Engineer: The target is ribosome maturation factor RimM from a Chloroflexota bacterium.

Target sequence: MAALISIGRILRPHGVRGELVVDAAPGAVDDLAGLDTVYVGEPPAPCALAEVRWHRGRLLMRLVGCDDRDAAEAYRGRLVQIEAPSDAPLPPGVYYQRQILGLTVVTDAGETLGRIAAILETGANDVYVVQGEGGEVLIPAAPGVVQAVDLESGRMWVHLLEGLR

Starting binder: DSVKKIRKLMKKFFEENRDAKSFEELLKKFKKFIKKLKDKFTSRELRLMYVFFYLFEEDYKKFFNQ

Structure prediction before any mutation:
Amino acid sequence: MAALISIGRILRPHGVRGELVVDAAPGAVDDLAGLDTVYVGEPPAPCALAEVRWHRGRLLMRLVGCDDRDAAEAYRGRLVQIEAPSDAPLPPGVYYQRQILGLTVVTDAGETLGRIAAILETGANDVYVVQGEGGEVLIPAAPGVVQAVDLESGRMWVHLLEGLR
Amino acid sequence: DSVKKIRKLMKKFFEENRDAKSFEELLKKFKKFIKKLKDKFTSRELRLMYVFFYLFEEDYKKFFNQ
């Protein structure tokens, strides 16, 4: 379980493209360019950032998969947290959630399914929510399904089983 | 919470079908089970049923192969 720090709550949608205004103090996030993942809600659910910027002293963010005002409205009032920085290396094959979110998922047949937008905790293996042009795909993080993770290329290679799309 | 709902449903499926003697038999029963539920659940929930089927089947294999 990653250590999380609270940065604020979502106040309201901004505009019509799915942006969210977060009541985050300046200095709560030092480096927006390095921020790829936020954790939204109680309990926290990891979400990939599509865009993030400061706007008039507040954090303005758009989540992968949240593309219009109606989708954004569902986030009103939710807590936003970020992963505390960690320098500790993990064993081979073990990854922080922030390393997994945003990866492009490709099947062993070469088909690109989309990007990992969220991680579901099930009480067993995690489940990656992949969003792409073909819709949503759920990928269990299990041996035999996740074949490889290449952080340098930003890809996860998977064996797609029947019924997951 | 859909995750908890579907997990509980699938746990019950495996309990009711613990006498299956092969993966093929279990998969056949699962497909009949999910076909009857198609109109009662969302697409994400149906995908979650498959997710839990594969995850619980993996645990079943470990237990069966001891």

Analyst: Every structure and outcome here is a computed prediction, with no binding measurements behind it.

Engineer: Take the starting binder as the baseline. Does mutating it from L to F at position 27, V to P at 51, L to I at 55 and F to L at 64 improve affinity?

Analyst: Yes, predicted affinity is better, and this mutant becomes the baseline. In helix 2, F27 reaches the target's E162, where leucine had no steady contact. In helix 3, P51 keeps valine's contacts with the target's V127, L138 and P140 and adds L164, while I55 stays against N125 and P140. Position 64 is off the interface. The binder's R47 loses its packing contacts with L138, L164 and R165, but the added contacts may outweigh that. No single mutation can take the credit.

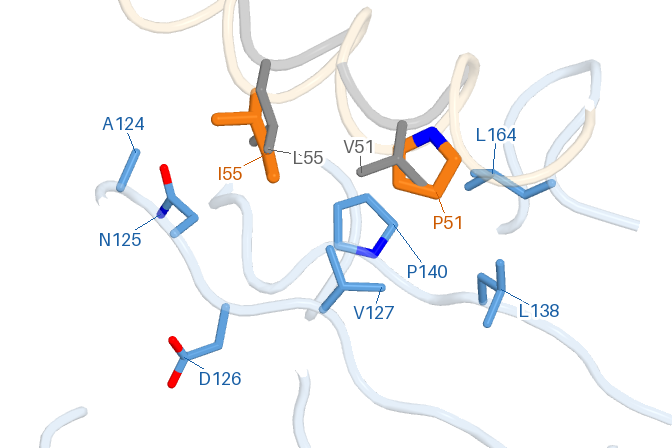
V to P at 51 and L to I at 55 near the target's V127, L138 and P140, with old side chains gray, new ones orange and target residues blue. The close-ups each come from a single predicted structure, whose polar contacts are dashed; the discussion ignores those that don't recur across predictions.

Engineer: Would R to L at position 7, R to L at 47, Y to K at 50 and P to T at 51 disrupt binding?

Analyst: Yes, predicted binding is badly disrupted, with no reliable placement of the binder. In the baseline, R7 hydrogen-bonds to the backbone of the target's T122, R47 forms a salt bridge with E136, and Y50 rests on E162 and G163. Leucine can supply neither polar interaction, which may contribute.

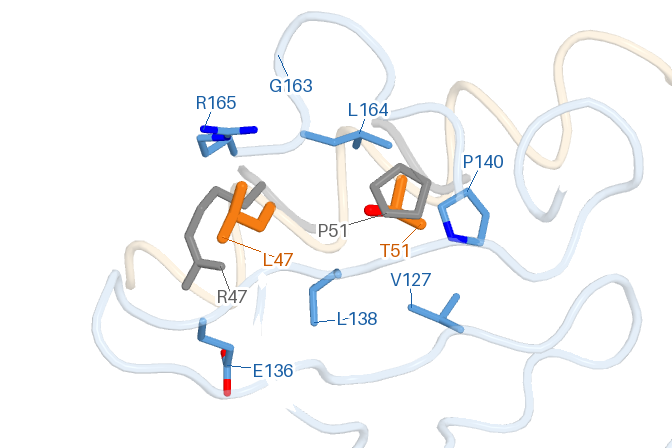
P to T at 51 and R to L at 47, with the target's V127, E136 and L138.

Engineer: With R to K at position 7, L to V at 9, E to V at 57 and E to P at 58, does the binder hold more tightly?

Analyst: Yes, more tightly in the prediction, so all four carry forward. K7 preserves the hydrogen bond to the target's T122. Positions 9 and 57 make no steady contact, and 58 gives up touching the target's P143. The binder's V3 leaves T122, but its unchanged F56 now settles against T122 and A124. Perhaps the altered loop at 57 and 58 helps position that ring.

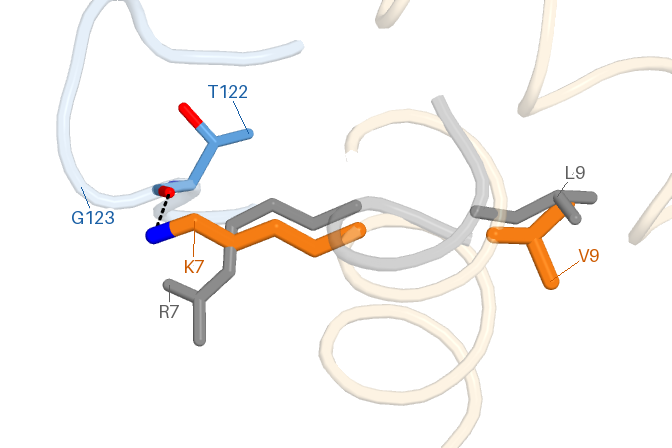
R to K at 7 and L to V at 9, with the target's T122 and G123.

Engineer: What's the effect of F to H at position 52, I to L at 55, F to Y at 63 and Q to R at 66?

Analyst: Strongly negative, as modelled. H52 still meets the target's T122, and L55 adds A142 to N125 and P140. However, Y63 loses phenylalanine's contact with the target's L161, R66 loses a faint brush with H159, and the binder's F56 leaves T122 as V3 returns there. The more polar histidine may suit T122 less, though the contacts hardly explain so large a drop.

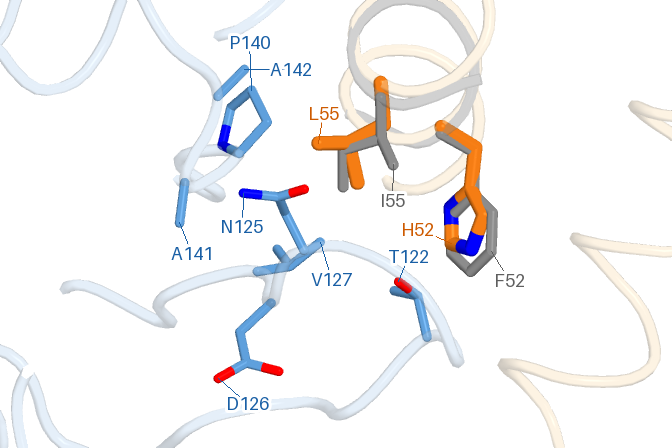
I to L at 55 and F to H at 52, beside the target's T122, N125 and P140.

Engineer: How does a mutant with R to N at position 44, Y to V at 50, Y to H at 54 and F to Y at 56 fare?

Analyst: It is predicted to fare far worse. N44, short and neutral, loses arginine's salt bridge to the target's E136. V50 shifts from E162 and G163 to G163 and L164, and Y56 retains only A124. H54 keeps tyrosine's contacts with the target's L161 and L164 and its hydrogen bond to E162's backbone. The binder's K31 also loses its salt bridge to E162, so weakened charge pairing is a plausible cause.

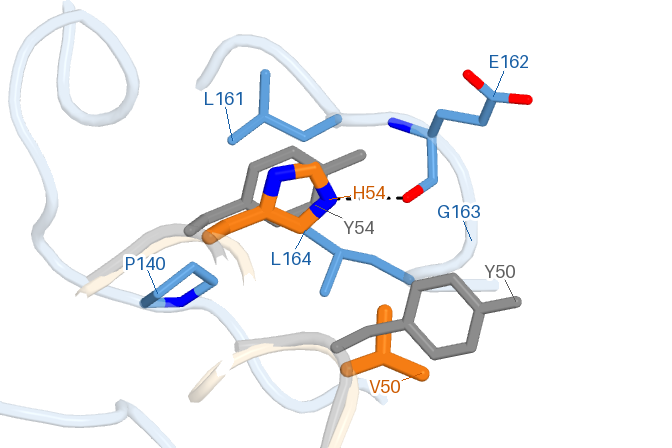
Y to H at 54 and Y to V at 50, with the target's L161, E162, G163 and L164.

Engineer: Do F to Q at position 27, R to Y at 47, F to S at 52 and I to L at 55 give better affinity?

Analyst: No, expected affinity is much poorer, and the binder finds no convincing position. Tyrosine lacks R47's charge for the target's E136, while glutamine and serine remove the rings that lay against E162 and T122. Any of these could matter.

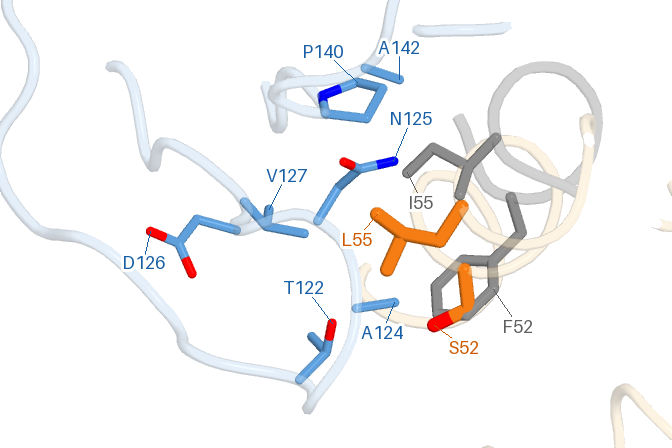
I to L at 55 and F to S at 52, near the target's T122, N125 and P140.

Engineer: Would R to Y at position 47, L to Y at 48, Y to L at 54 and F to M at 63 disrupt binding?

Analyst: Yes, severely in the model, leaving no trustworthy arrangement. Again position 47 cannot pair charges with the target's E136. Tyrosine may crowd the spot where the binder's L48 meets the target's L138, and leucine at 54 has no side-chain group to hydrogen-bond with E162.

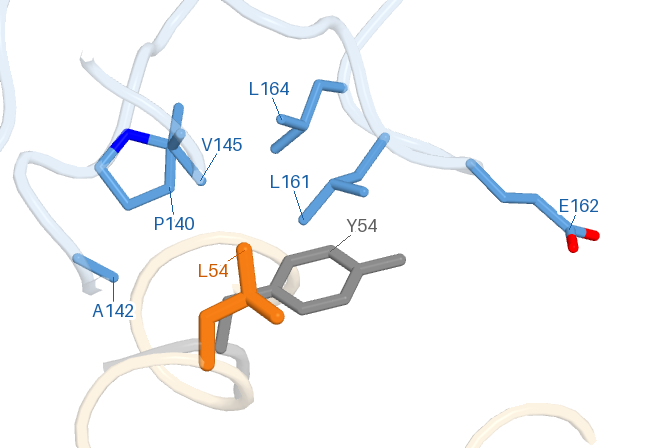
Y to L at 54, overlaid on the earlier design's pose, near the target's L161, E162 and L164.

Engineer: Does the mutant with K to I at position 31, R to N at 44, R to H at 47 and L to F at 48 bind more tightly?

Analyst: No, far less tightly by prediction, and its placement is uncertain. It strips the positive charges facing the target's E162 and E136, since histidine is mostly neutral. That seems a likelier cause than the larger ring at 48, but the effects can't be separated.

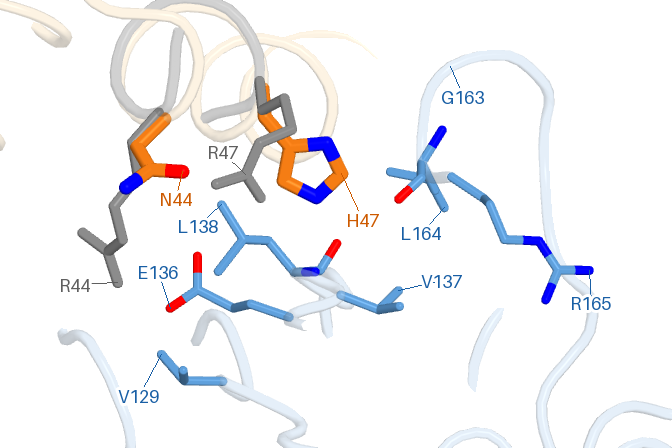
R to H at 47 and R to N at 44, overlaid on the earlier design's pose, by the target's E136 and L138.

Engineer: What's the effect of K to L at position 31, Y to M at 50, Y to D at 54 and I to P at 55?

Analyst: Very negative in the prediction, with no dependable complex. L31 cannot form the salt bridge to the target's E162. D54 would put a negative charge by the target's hydrophobic L161 and L164, and a second proline could distort helix 3.

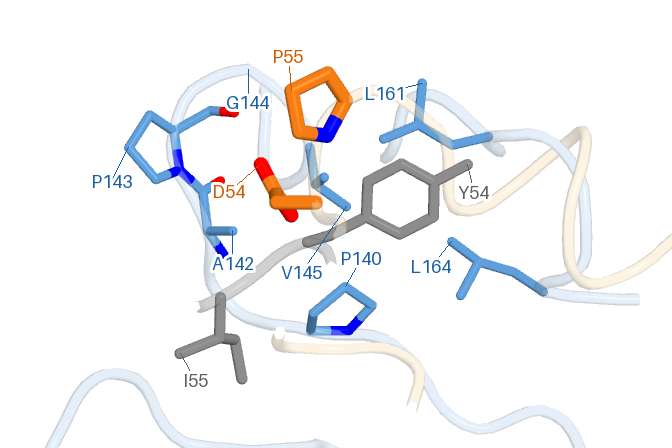
Y to D at 54 and I to P at 55, overlaid on the earlier design's pose, near the target's P140, L161 and L164.

Engineer: How does the binder fare with K to E at position 11, F to Y at 23 and F to R at 63?

Analyst: It fares better in the prediction, and this is the new baseline. Positions 11 and 23 have no steady target contact before or after, and R63 gives up phenylalanine's contact with the target's L161. That contact appears dispensable, but the contacts don't explain the gain.

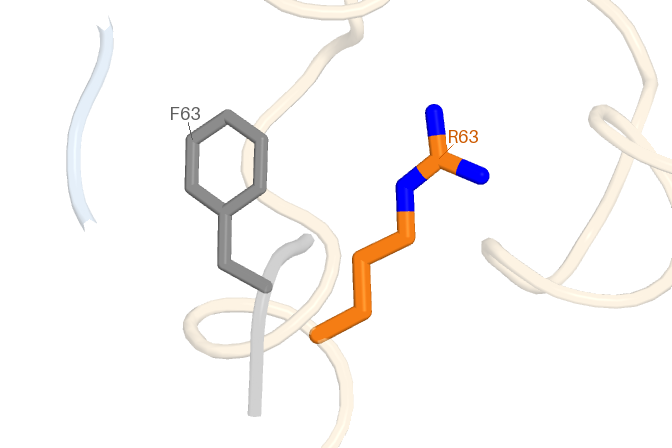
F to R at 63, with the old binder overlaid on the new pose and no target residue close enough to draw.

Engineer: Do R to T at position 44, P to Y at 51, I to S at 55 and F to T at 56 improve affinity?

Analyst: No, predicted affinity is far poorer, with no credible binding position. Tyrosine may be too bulky for the hydrophobic patch P51 occupies on the target, around V127 and P140. Small polar residues at 55 and 56 offer less packing surface, and T44 has no charge for the target's E136.

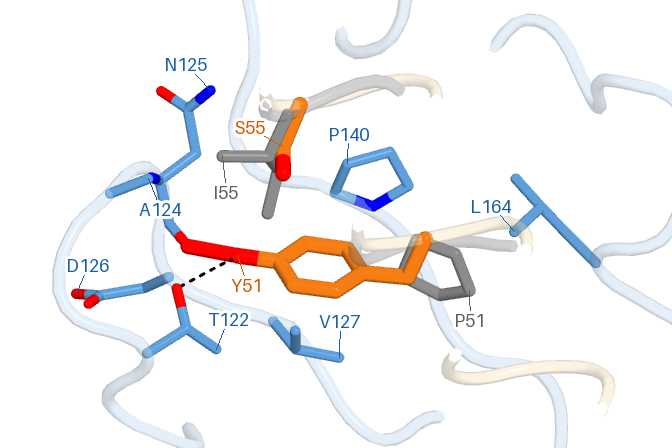
P to Y at 51 and I to S at 55, with the target's N125, V127 and P140.

Engineer: Would K to R at position 8, E to D at 16 and R to A at 18 disrupt binding?

Analyst: No, predicted binding looks undisturbed. These positions, in helix 1 and the following loop, make no steady target contact in either form, which probably explains the tolerance. With no gain, the baseline stays.

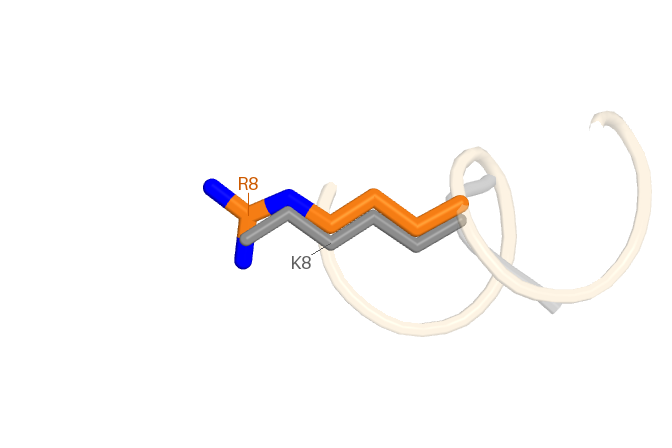
K to R at 8, with no target residue near enough to draw.

Engineer: With L to D at position 48, Y to F at 50, P to E at 51 and I to F at 55, is binding tighter?

Analyst: No, it is predicted to be far weaker, and the model can't place the binder with assurance. D48 and E51 would press negative charges against the target's hydrophobic L138 and V127. Burying charges without partners is costly, which may overwhelm whatever the two phenylalanines do.

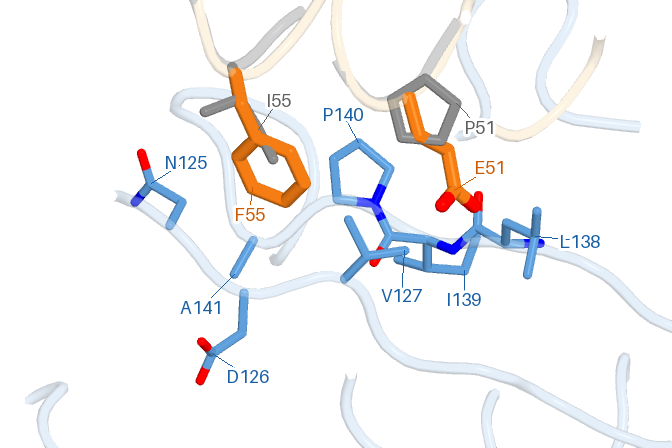
I to F at 55 and P to E at 51, overlaid on the earlier design's pose, near the target's V127, L138 and P140.

Engineer: What's the effect of F to L at position 27, L to M at 48 and I to M at 55?

Analyst: Negative, in the prediction. The methionines keep the old contacts with the target's L138, N125 and P140, but L27 only grazes E162. The binder's F56 also leaves T122 and A124, though V3 regains T122. Keeping side chains hydrophobic seems insufficient, and their shape probably matters too.

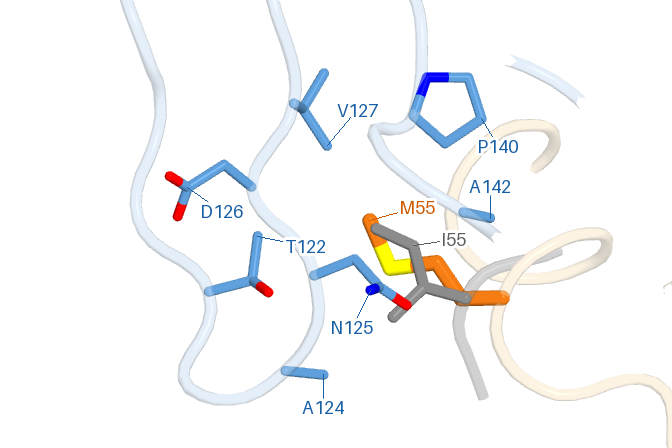
I to M at 55, beside the target's N125 and P140.

Engineer: How about K to T at position 7, F to R at 27, Y to T at 50 and F to N at 56?

Analyst: That is predicted to fare much worse. R27 gains a salt bridge to the target's E162, but T7 loses the hydrogen bond to T122, and N56 loses both T122 and A124. T50 slides from E162 toward L164, and the binder's R47 loses a hydrogen bond to the backbone of the target's E136. The new charge pair apparently can't compensate.

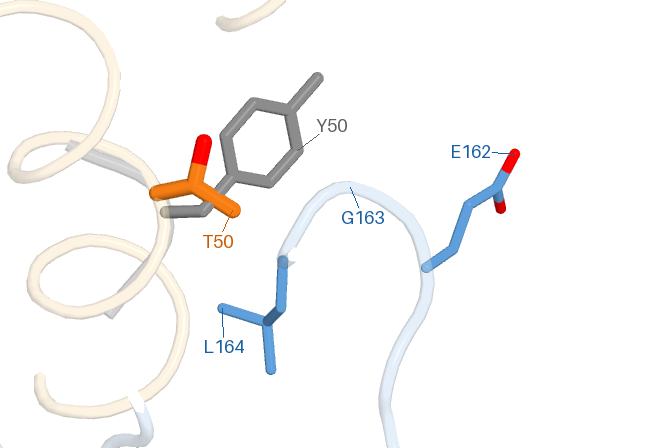
Y to T at 50, with the target's E162, G163 and L164.

Engineer: Do R to N at position 44, L to I at 48 and F to N at 56 give better affinity?

Analyst: No, computed affinity is much poorer. I48 still touches the target's L138, but N56 only skims A124. N44 leaves the target's E136, and the binder's unchanged R47 loses its salt bridge there too. The binder's Y54 gains contact with P140, and I55 with T122 and V127, yet that seemingly can't replace the lost charge pairs and ring.

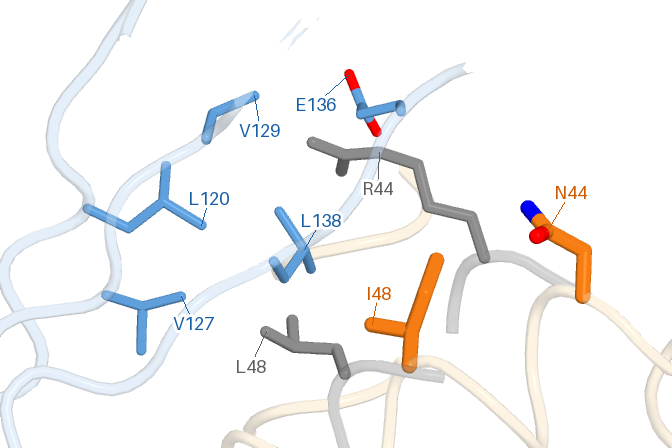
L to I at 48 and R to N at 44, near the target's E136 and L138.

Engineer: Would R to A at position 44, R to E at 47, L to I at 48 and F to T at 52 disrupt binding?

Analyst: Yes, heavily in the prediction, and no reliable complex emerges. Both arginines that pair with the target's E136 are gone, and E47 would likely repel it. T52 also removes a ring from the target's T122.

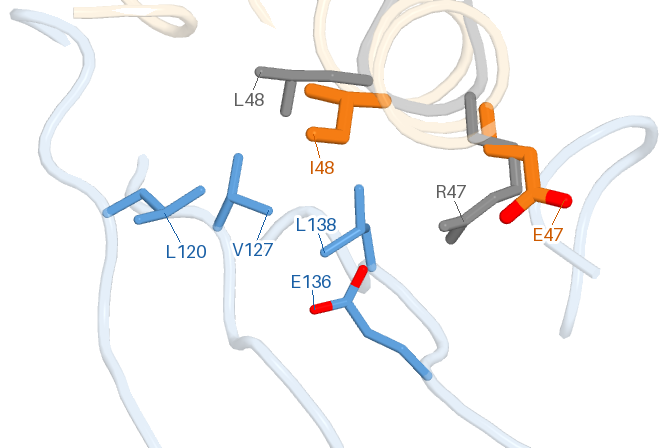
R to E at 47 and L to I at 48, overlaid on the earlier design's pose, by the target's E136 and L138.

Engineer: Does the mutant with K to R at position 7, L to A at 48, Y to R at 54 and F to Y at 56 bind more tightly?

Analyst: No, far less tightly as modelled, with its position unresolved. Arginine at 7 hydrogen-bonded to the target's T122 in earlier designs, so it is a weaker suspect. Alanine may leave a gap over the target's L138, and R54 would bring charge against L161 and L164.

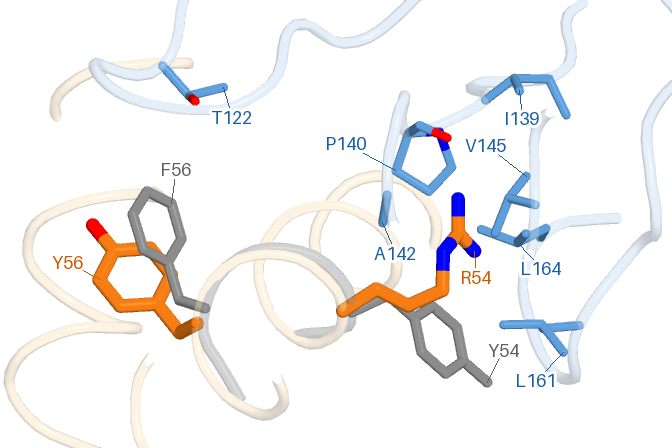
Y to R at 54 and F to Y at 56, overlaid on the earlier design's pose, near the target's T122, L161 and L164.

Engineer: Which design is best overall, and what does this target want?

Analyst: The current baseline, predicted to bind far better than the start, with a confidently modelled interface. It carries F27, P51, I55 and L64, then K7, V9, V57 and P58, then E11, Y23 and R63.

Final sequence: DSVKKIKKVMEKFFEENRDAKSYEELFKKFKKFIKKLKDKFTSRELRLMYPFFYIFVPDYKKRLNQ

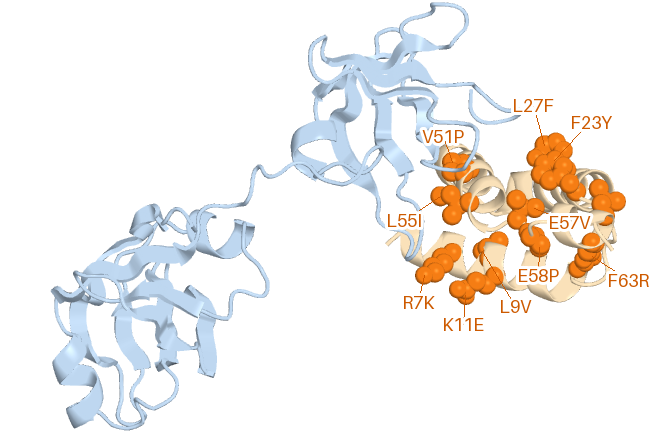
The whole final complex, target pale blue and binder pale orange, with side chains that differ from the start as orange spheres.

Analyst: The predictions favor a hydrophobic face on helix 3, flanked by positive charges. The binder's L48, compact P51 and branched I55 cover the target's strand residues V127, L138 and P140. Aromatic F52 and F56 meet the target's loop at T122 and A124, supported by K7's hydrogen bond and V3 against L120. The binder's F27, Y50 and Y54 line the target's loop from L161 to L164. Its R44 and R47 pair with the target's E136, and K31 with E162.

Because mutations come in groups, each preference is an inference. The predictions argue against removing those positive charges, putting charges at 48, 51 or 54, adding bulky rings at 48 or 51, and trading the interface rings for small polar side chains.